Shaping a nanobody against mannan-binding lectin

The target is mannan-binding lectin from Gadoidei, possibly a single domain of it: MNKNSISTNEEMLHGEFLKSLNGNYRAVFQIDSNLVIYGTTALWHTDTAQTTGVRLVLQDDGNLVMVTHKKSIVWNTETKDKQVSQRMRLTLTDAGYLEITRDGEKIWTSENSKGTKP

The starting binder is a nanobody of 122 residues: QVQLVESGGGSVQPGESLRLSCQASGRLISNYVMAWYRQAPGKQRELVARIKTNGGTVYGDSAWGRFTISRDNTRNTVYLQMTSLNVEDTAVYYCNGIEYDSSGVIPRGIYWGRGTQVTVSS

Numbering runs sequentially along each chain, not by an antibody scheme. The site combines the target's strand residues Gln30, Val36, Tyr38 and His45 with loop residues including Ile31, Asp32, Ala42 and Gln50. The binder's CDR1 and CDR2 loops meet target Gln50, its CDR3 loop spreads across the site, and its framework reaches target His69 and Lys70.

Every structure and every effect on binding here comes from computation, not experiment. Each candidate is made from, and compared with, the best design so far, called the parent.

The first candidate carries Val33Met in CDR1, where valine rests against target Gln50. This variant shows improved predicted binding and becomes the parent. Methionine touches both Asp32 and Gln50 of the target, and binder Thr53 gains hydrogen bonds to that glutamine. The longer, flexible side chain may help by spanning the two target loops.

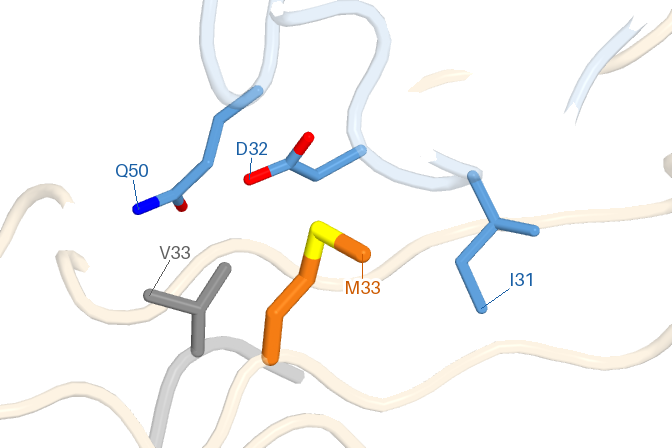
Val33Met near target Ile31, Asp32 and Gln50, with the old side chain gray, the new one orange and target residues blue. These views use one predicted model apiece and draw its polar contacts as dashes; the discussion ignores those that don't recur across predictions.

Next come Tyr100Gln and Pro107Tyr in CDR3. The original tyrosine hydrogen-bonds to target Asp32 and lies against target Gln50, while the proline meets target Gln30. Carrying both substitutions, the binder is predicted to be far weaker than the parent. It cannot be placed reliably on the target. Losing either the tyrosine's reach or the proline's rigidity could be responsible.

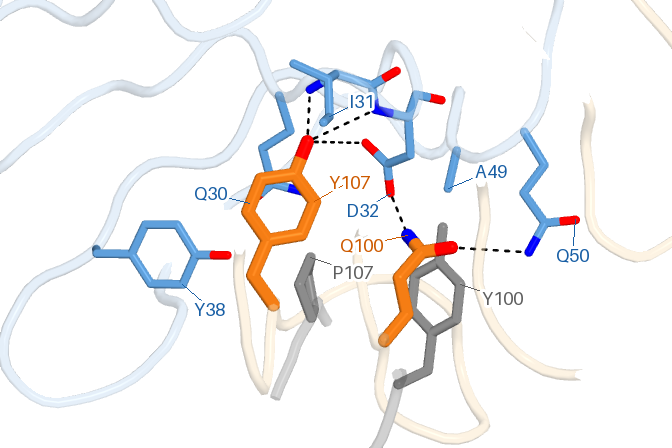
Tyr100Gln and Pro107Tyr with target Gln30, Ile31, Asp32, Tyr38 and Gln50.

Met33Asn with Pro107Phe replaces the methionine on target Asp32 and Gln50 and the proline on target Gln30. The bottom line is much poorer predicted binding. Again no dependable pose emerges. An aromatic ring at binder position 107 is common to both setbacks and may not fit, though neither candidate tests it alone.

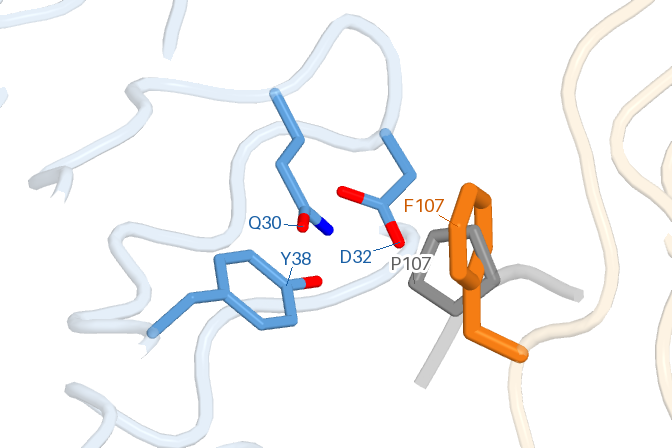
Pro107Phe, laid onto the parent's pose, with target Gln30, Asp32 and Tyr38.

Thr57Ser and Ile106Thr alter a CDR2 threonine with no lasting target contact and a CDR3 isoleucine lying on target Val36, Tyr38 and Ala42. After these substitutions, the binder is predicted to bind more tightly, and both are kept. Thr106 hydrogen-bonds to target Tyr38, and binder Val105 gains a backbone hydrogen bond to target Gln30 and contact with target Val36, although binder Thr53 loses its bonds. A smaller residue at 106 may let CDR3 settle against the strands, but the credit cannot be divided.

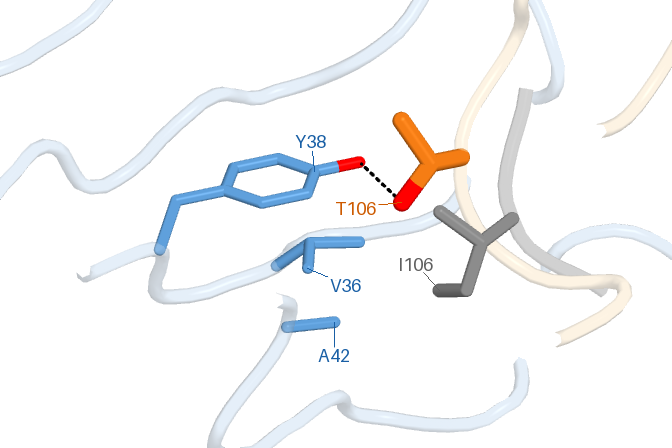
Ile106Thr with target Val36, Tyr38 and Ala42.

Ile110Glu changes a CDR3 residue that leans on target Ile31. The variant is modelled as a compromised binder. Glutamate still reaches that isoleucine, but binder Val105 loses touch with target Ala42 and His45. A charge beside a hydrophobic side chain probably gives up water without finding a partner in return.

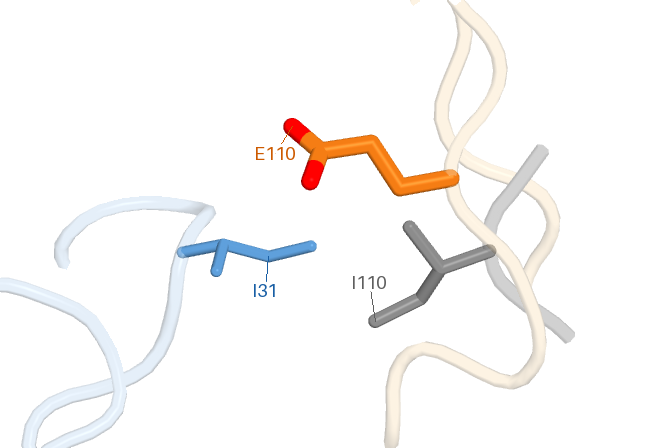
Ile110Glu beside target Ile31.

Met33Leu comes with Thr106Val. In this parent the methionine touches target Asp32, and the threonine hydrogen-bonds to target Tyr38. The variant shows reduced predicted binding. Leucine only grazes target Asp32 and Ala49, valine meets the tyrosine without a hydrogen bond, and binder Val105 loses its backbone bond. Branched leucine may fit less well than methionine, though either substitution could contribute.

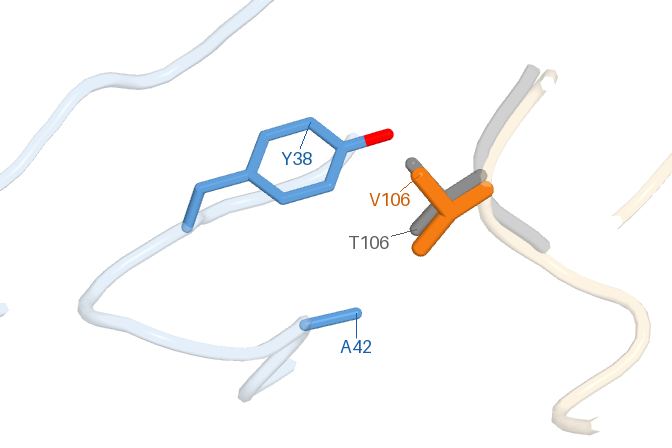
Thr106Val with target Tyr38 and Ala42.

Arg50Phe replaces a CDR2 arginine that hydrogen-bonds to the target backbone at Ile31 and Thr51 and lies against target Asp32. Carrying it, the binder is expected to be weaker than the parent. Phenylalanine touches only target Gln50, and binder Asp61 loses its bond to the backbone of target Lys70. The ring offers neither hydrogen-bond donors nor positive charge, which likely matters on this polar patch.

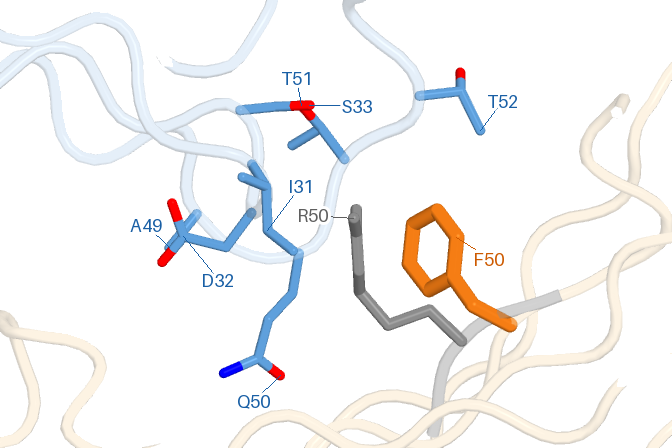
Arg50Phe with target Ile31, Asp32, Gln50 and Thr51.

Val105Met and Thr106Asp change neighbors in CDR3. The valine sits against target Val36, Ala42 and His45, and the threonine bonds to target Tyr38. The predicted result is far poorer binding. Methionine makes backbone hydrogen bonds to target Gln30 and Tyr38 but leaves Ala42, while aspartate touches the tyrosine without bonding. Extra bulk at 105 or an unpaired charge at 106 may be the cost.

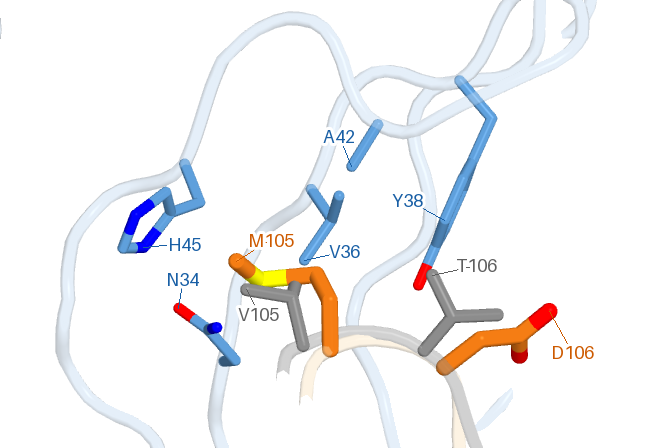
Val105Met and Thr106Asp with target Asn34, Val36, Tyr38, Ala42 and His45.

Val105Ala and Thr106Asn alter the same pair, which covers target Val36, Tyr38, Ala42 and His45. After these substitutions, the binder is expected to bind far more loosely. Its placement is too uncertain to read contacts from. Alanine may be too small to cover the patch, and asparagine may be too polar against the tyrosine ring.

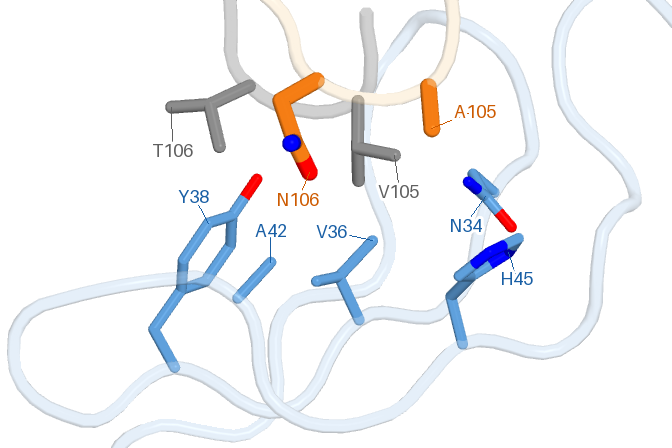
Val105Ala and Thr106Asn with target Asn34, Val36, Tyr38, Ala42 and His45.

Arg50Asn and Ile98Val shorten the arginine bonded to the target backbone and a CDR3 isoleucine on target Ile31 and Asp32. This variant is modelled as a badly compromised binder. The pose shifts, with asparagine just brushing target Ala49 and Gln50 and valine moving onto that glutamine. The shorter side chains plausibly cannot hold the earlier orientation.

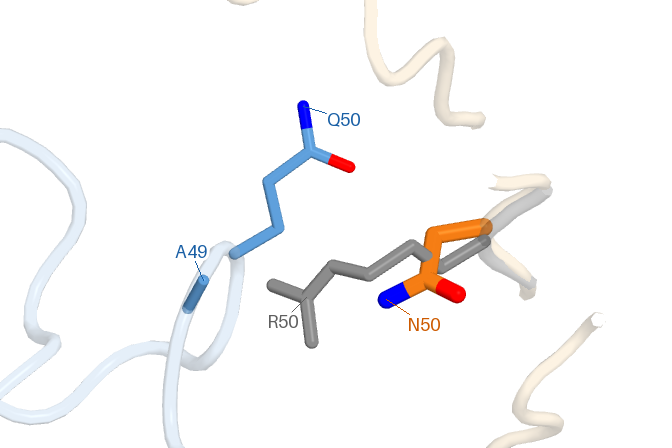
Arg50Asn, with the parent laid onto the new pose, near target Ala49 and Gln50.

Ile110Val trims one carbon from a side chain that touches target Ile31. The variant shows essentially unchanged predicted binding, so the parent stays. Valine preserves the contact. Set beside the glutamate result, this suggests that hydrophobic character matters more here than exact size.

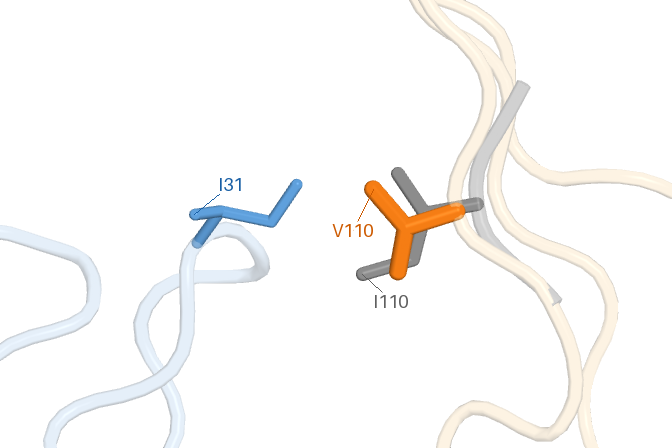
Ile110Val beside target Ile31.

Val105Phe changes only the valine on target Val36, Ala42 and His45. With it, the binder is predicted to be much weaker than the parent. Phenylalanine keeps the backbone bond to target Gln30 and the other contacts, except that with target Val36. This substitution isolates position 105 and suggests a space suited to a compact side chain.

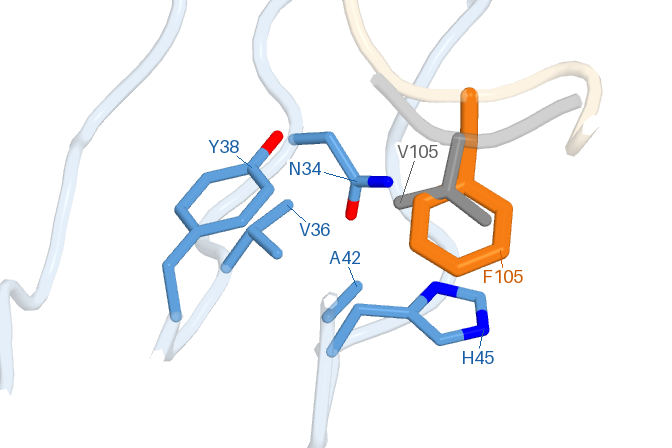
Val105Phe with target Asn34, Val36, Tyr38, Ala42 and His45.

Lys52Gln and Tyr100Ala replace a CDR2 lysine lying along target Gln50 and the tyrosine bonded to target Asp32. The bottom line is far poorer computed binding. No trustworthy pose is found. Alanine cannot make the tyrosine's hydrogen bond, a plausible cause, although the lysine's loss may also count.

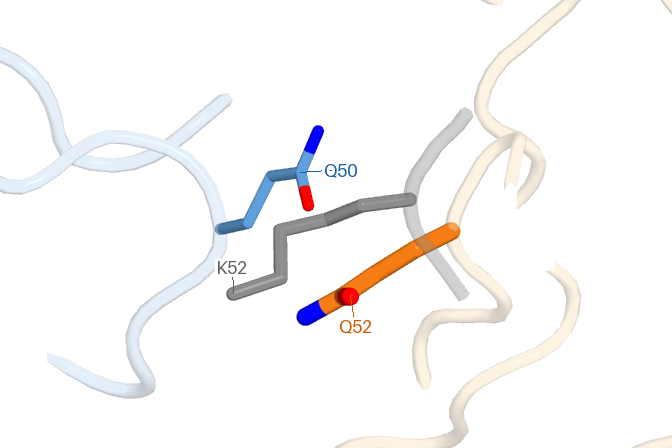
Lys52Gln beside target Gln50.

Leu28Ile alters a CDR1 residue that makes no regular contact with the target. After this substitution, the binder is expected to bind more tightly, and it becomes the parent. Isoleucine also stays off the target, yet binder Thr53 regains its bonds to target Gln50 and binder Tyr100 settles against target Asp32. The effect may be indirect, through loop shape, but Ile110Val brings the same gains without benefit, so contacts alone do not explain it.

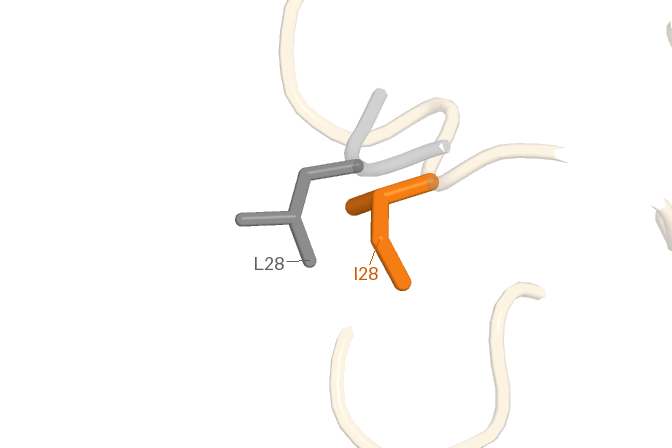
Leu28Ile, with no target residue close enough to draw.

Val105Ile comes with Thr106Val. The parent's valine now touches target Val36 and His45, and its threonine still bonds to target Tyr38. The variant shows sharply reduced predicted binding. Isoleucine loses target His45 and the backbone bond to target Gln30, while the new valine cannot bond to the tyrosine. Even one added carbon at 105 may unseat the loop, though this substitution is not tested alone.

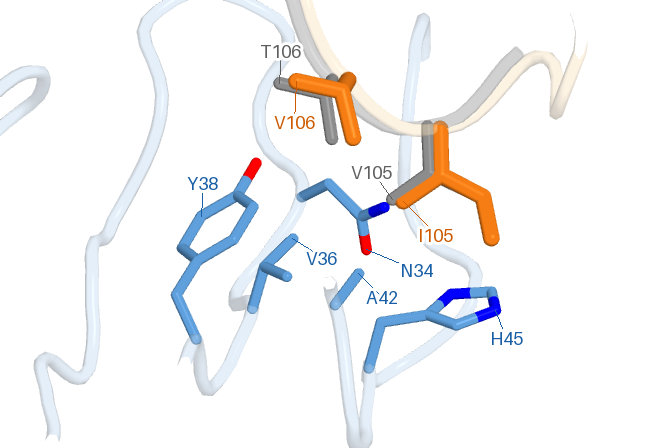
Val105Ile and Thr106Val with target Asn34, Val36, Tyr38, Ala42 and His45.

Ile98Tyr and Ile110Met replace two isoleucines on target Ile31, the first of which also touches target Asp32. Carrying both, the binder is computed to be weaker than the parent. Those contacts persist and the tyrosine adds a hydrogen bond to target Gln30, but binder Pro107 loses its contact there. The longer side chains may crowd this region, outweighing the new bond.

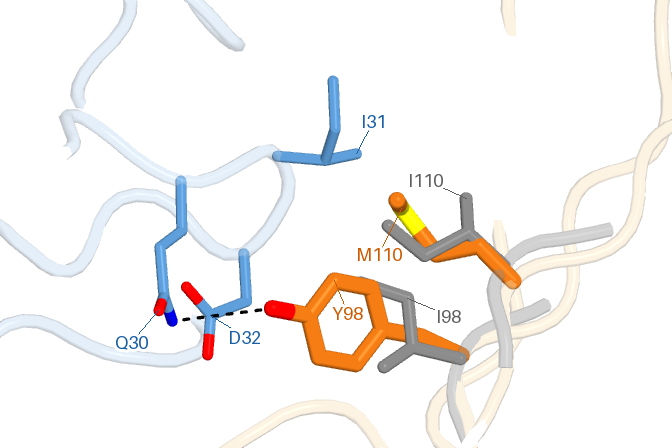
Ile98Tyr and Ile110Met with target Gln30, Ile31 and Asp32.

Met33Ser and Thr106Val change the methionine on target Asp32 and Gln50 and the threonine bonded to target Tyr38. The predicted result is improved binding, and both are carried forward. Serine hydrogen-bonds to target Gln50, binder Tyr100 regains contact with that glutamine, and valine stays against target Tyr38. Binder Arg50 gives up its contacts with the target's Ile31, Asp32 and Ser33. Since Thr106Val also appears in two candidates predicted to be weaker, the serine's bond is the likelier source of the gain, but it is not isolated.

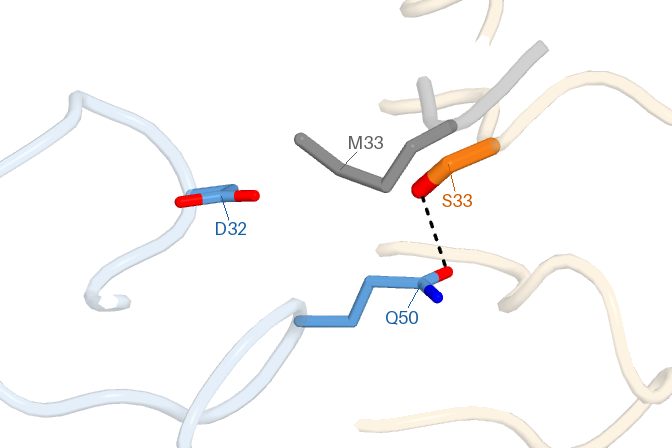
Met33Ser with target Asp32 and Gln50.

Ser33Tyr and Ile98Thr replace the serine bonded to target Gln50 and an isoleucine on target Ile31. After these substitutions, the binder is predicted to bind much more loosely. The model cannot settle on a placement. Tyrosine may be too large beside the glutamine, or threonine too polar for its hydrophobic partner.

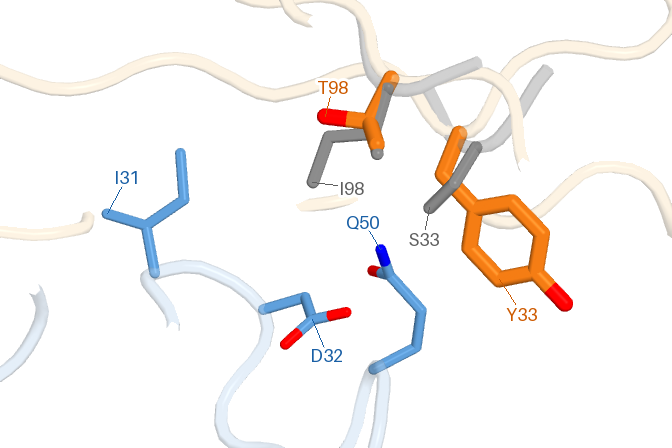
Ser33Tyr and Ile98Thr with target Ile31, Asp32 and Gln50.

The best design overall differs from the start by Leu28Ile, Val33Ser, Thr57Ser and Ile106Val. It is predicted to bind far better than the starting nanobody, and its interface is modelled with confidence.

Its sequence is: QVQLVESGGGSVQPGESLRLSCQASGRIISNYSMAWYRQAPGKQRELVARIKTNGGSVYGDSAWGRFTISRDNTRNTVYLQMTSLNVEDTAVYYCNGIEYDSSGVVPRGIYWGRGTQVTVSS

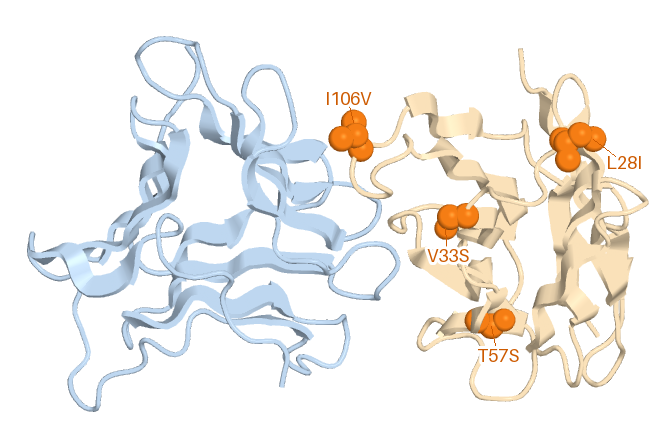
The final complex, with the target pale blue, the binder pale orange and side chains that differ from the start as orange spheres.

The predictions favor a binder that surrounds target Gln50, with hydrogen bonds from binder Ser33 and Thr53 and packing from binder Arg50, Lys52 and Tyr100. That tyrosine also bonds to target Asp32. Elsewhere they favor compact hydrophobic side chains: isoleucine at 98 and isoleucine or valine at 110 against target Ile31, valine at 105 against target Val36 and His45, and proline at 107 against target Gln30. Facing target Tyr38, position 106 suits a small branched residue, valine or threonine. Away from the interface, isoleucine is preferred to leucine at 28.

The predictions argue most directly against phenylalanine at binder positions 50 and 105 and a negative charge at 110. On the evidence of paired substitutions, they also discourage any resizing of Val105, replacing Ile98 or Tyr100, and putting aromatic rings at 33 or 107.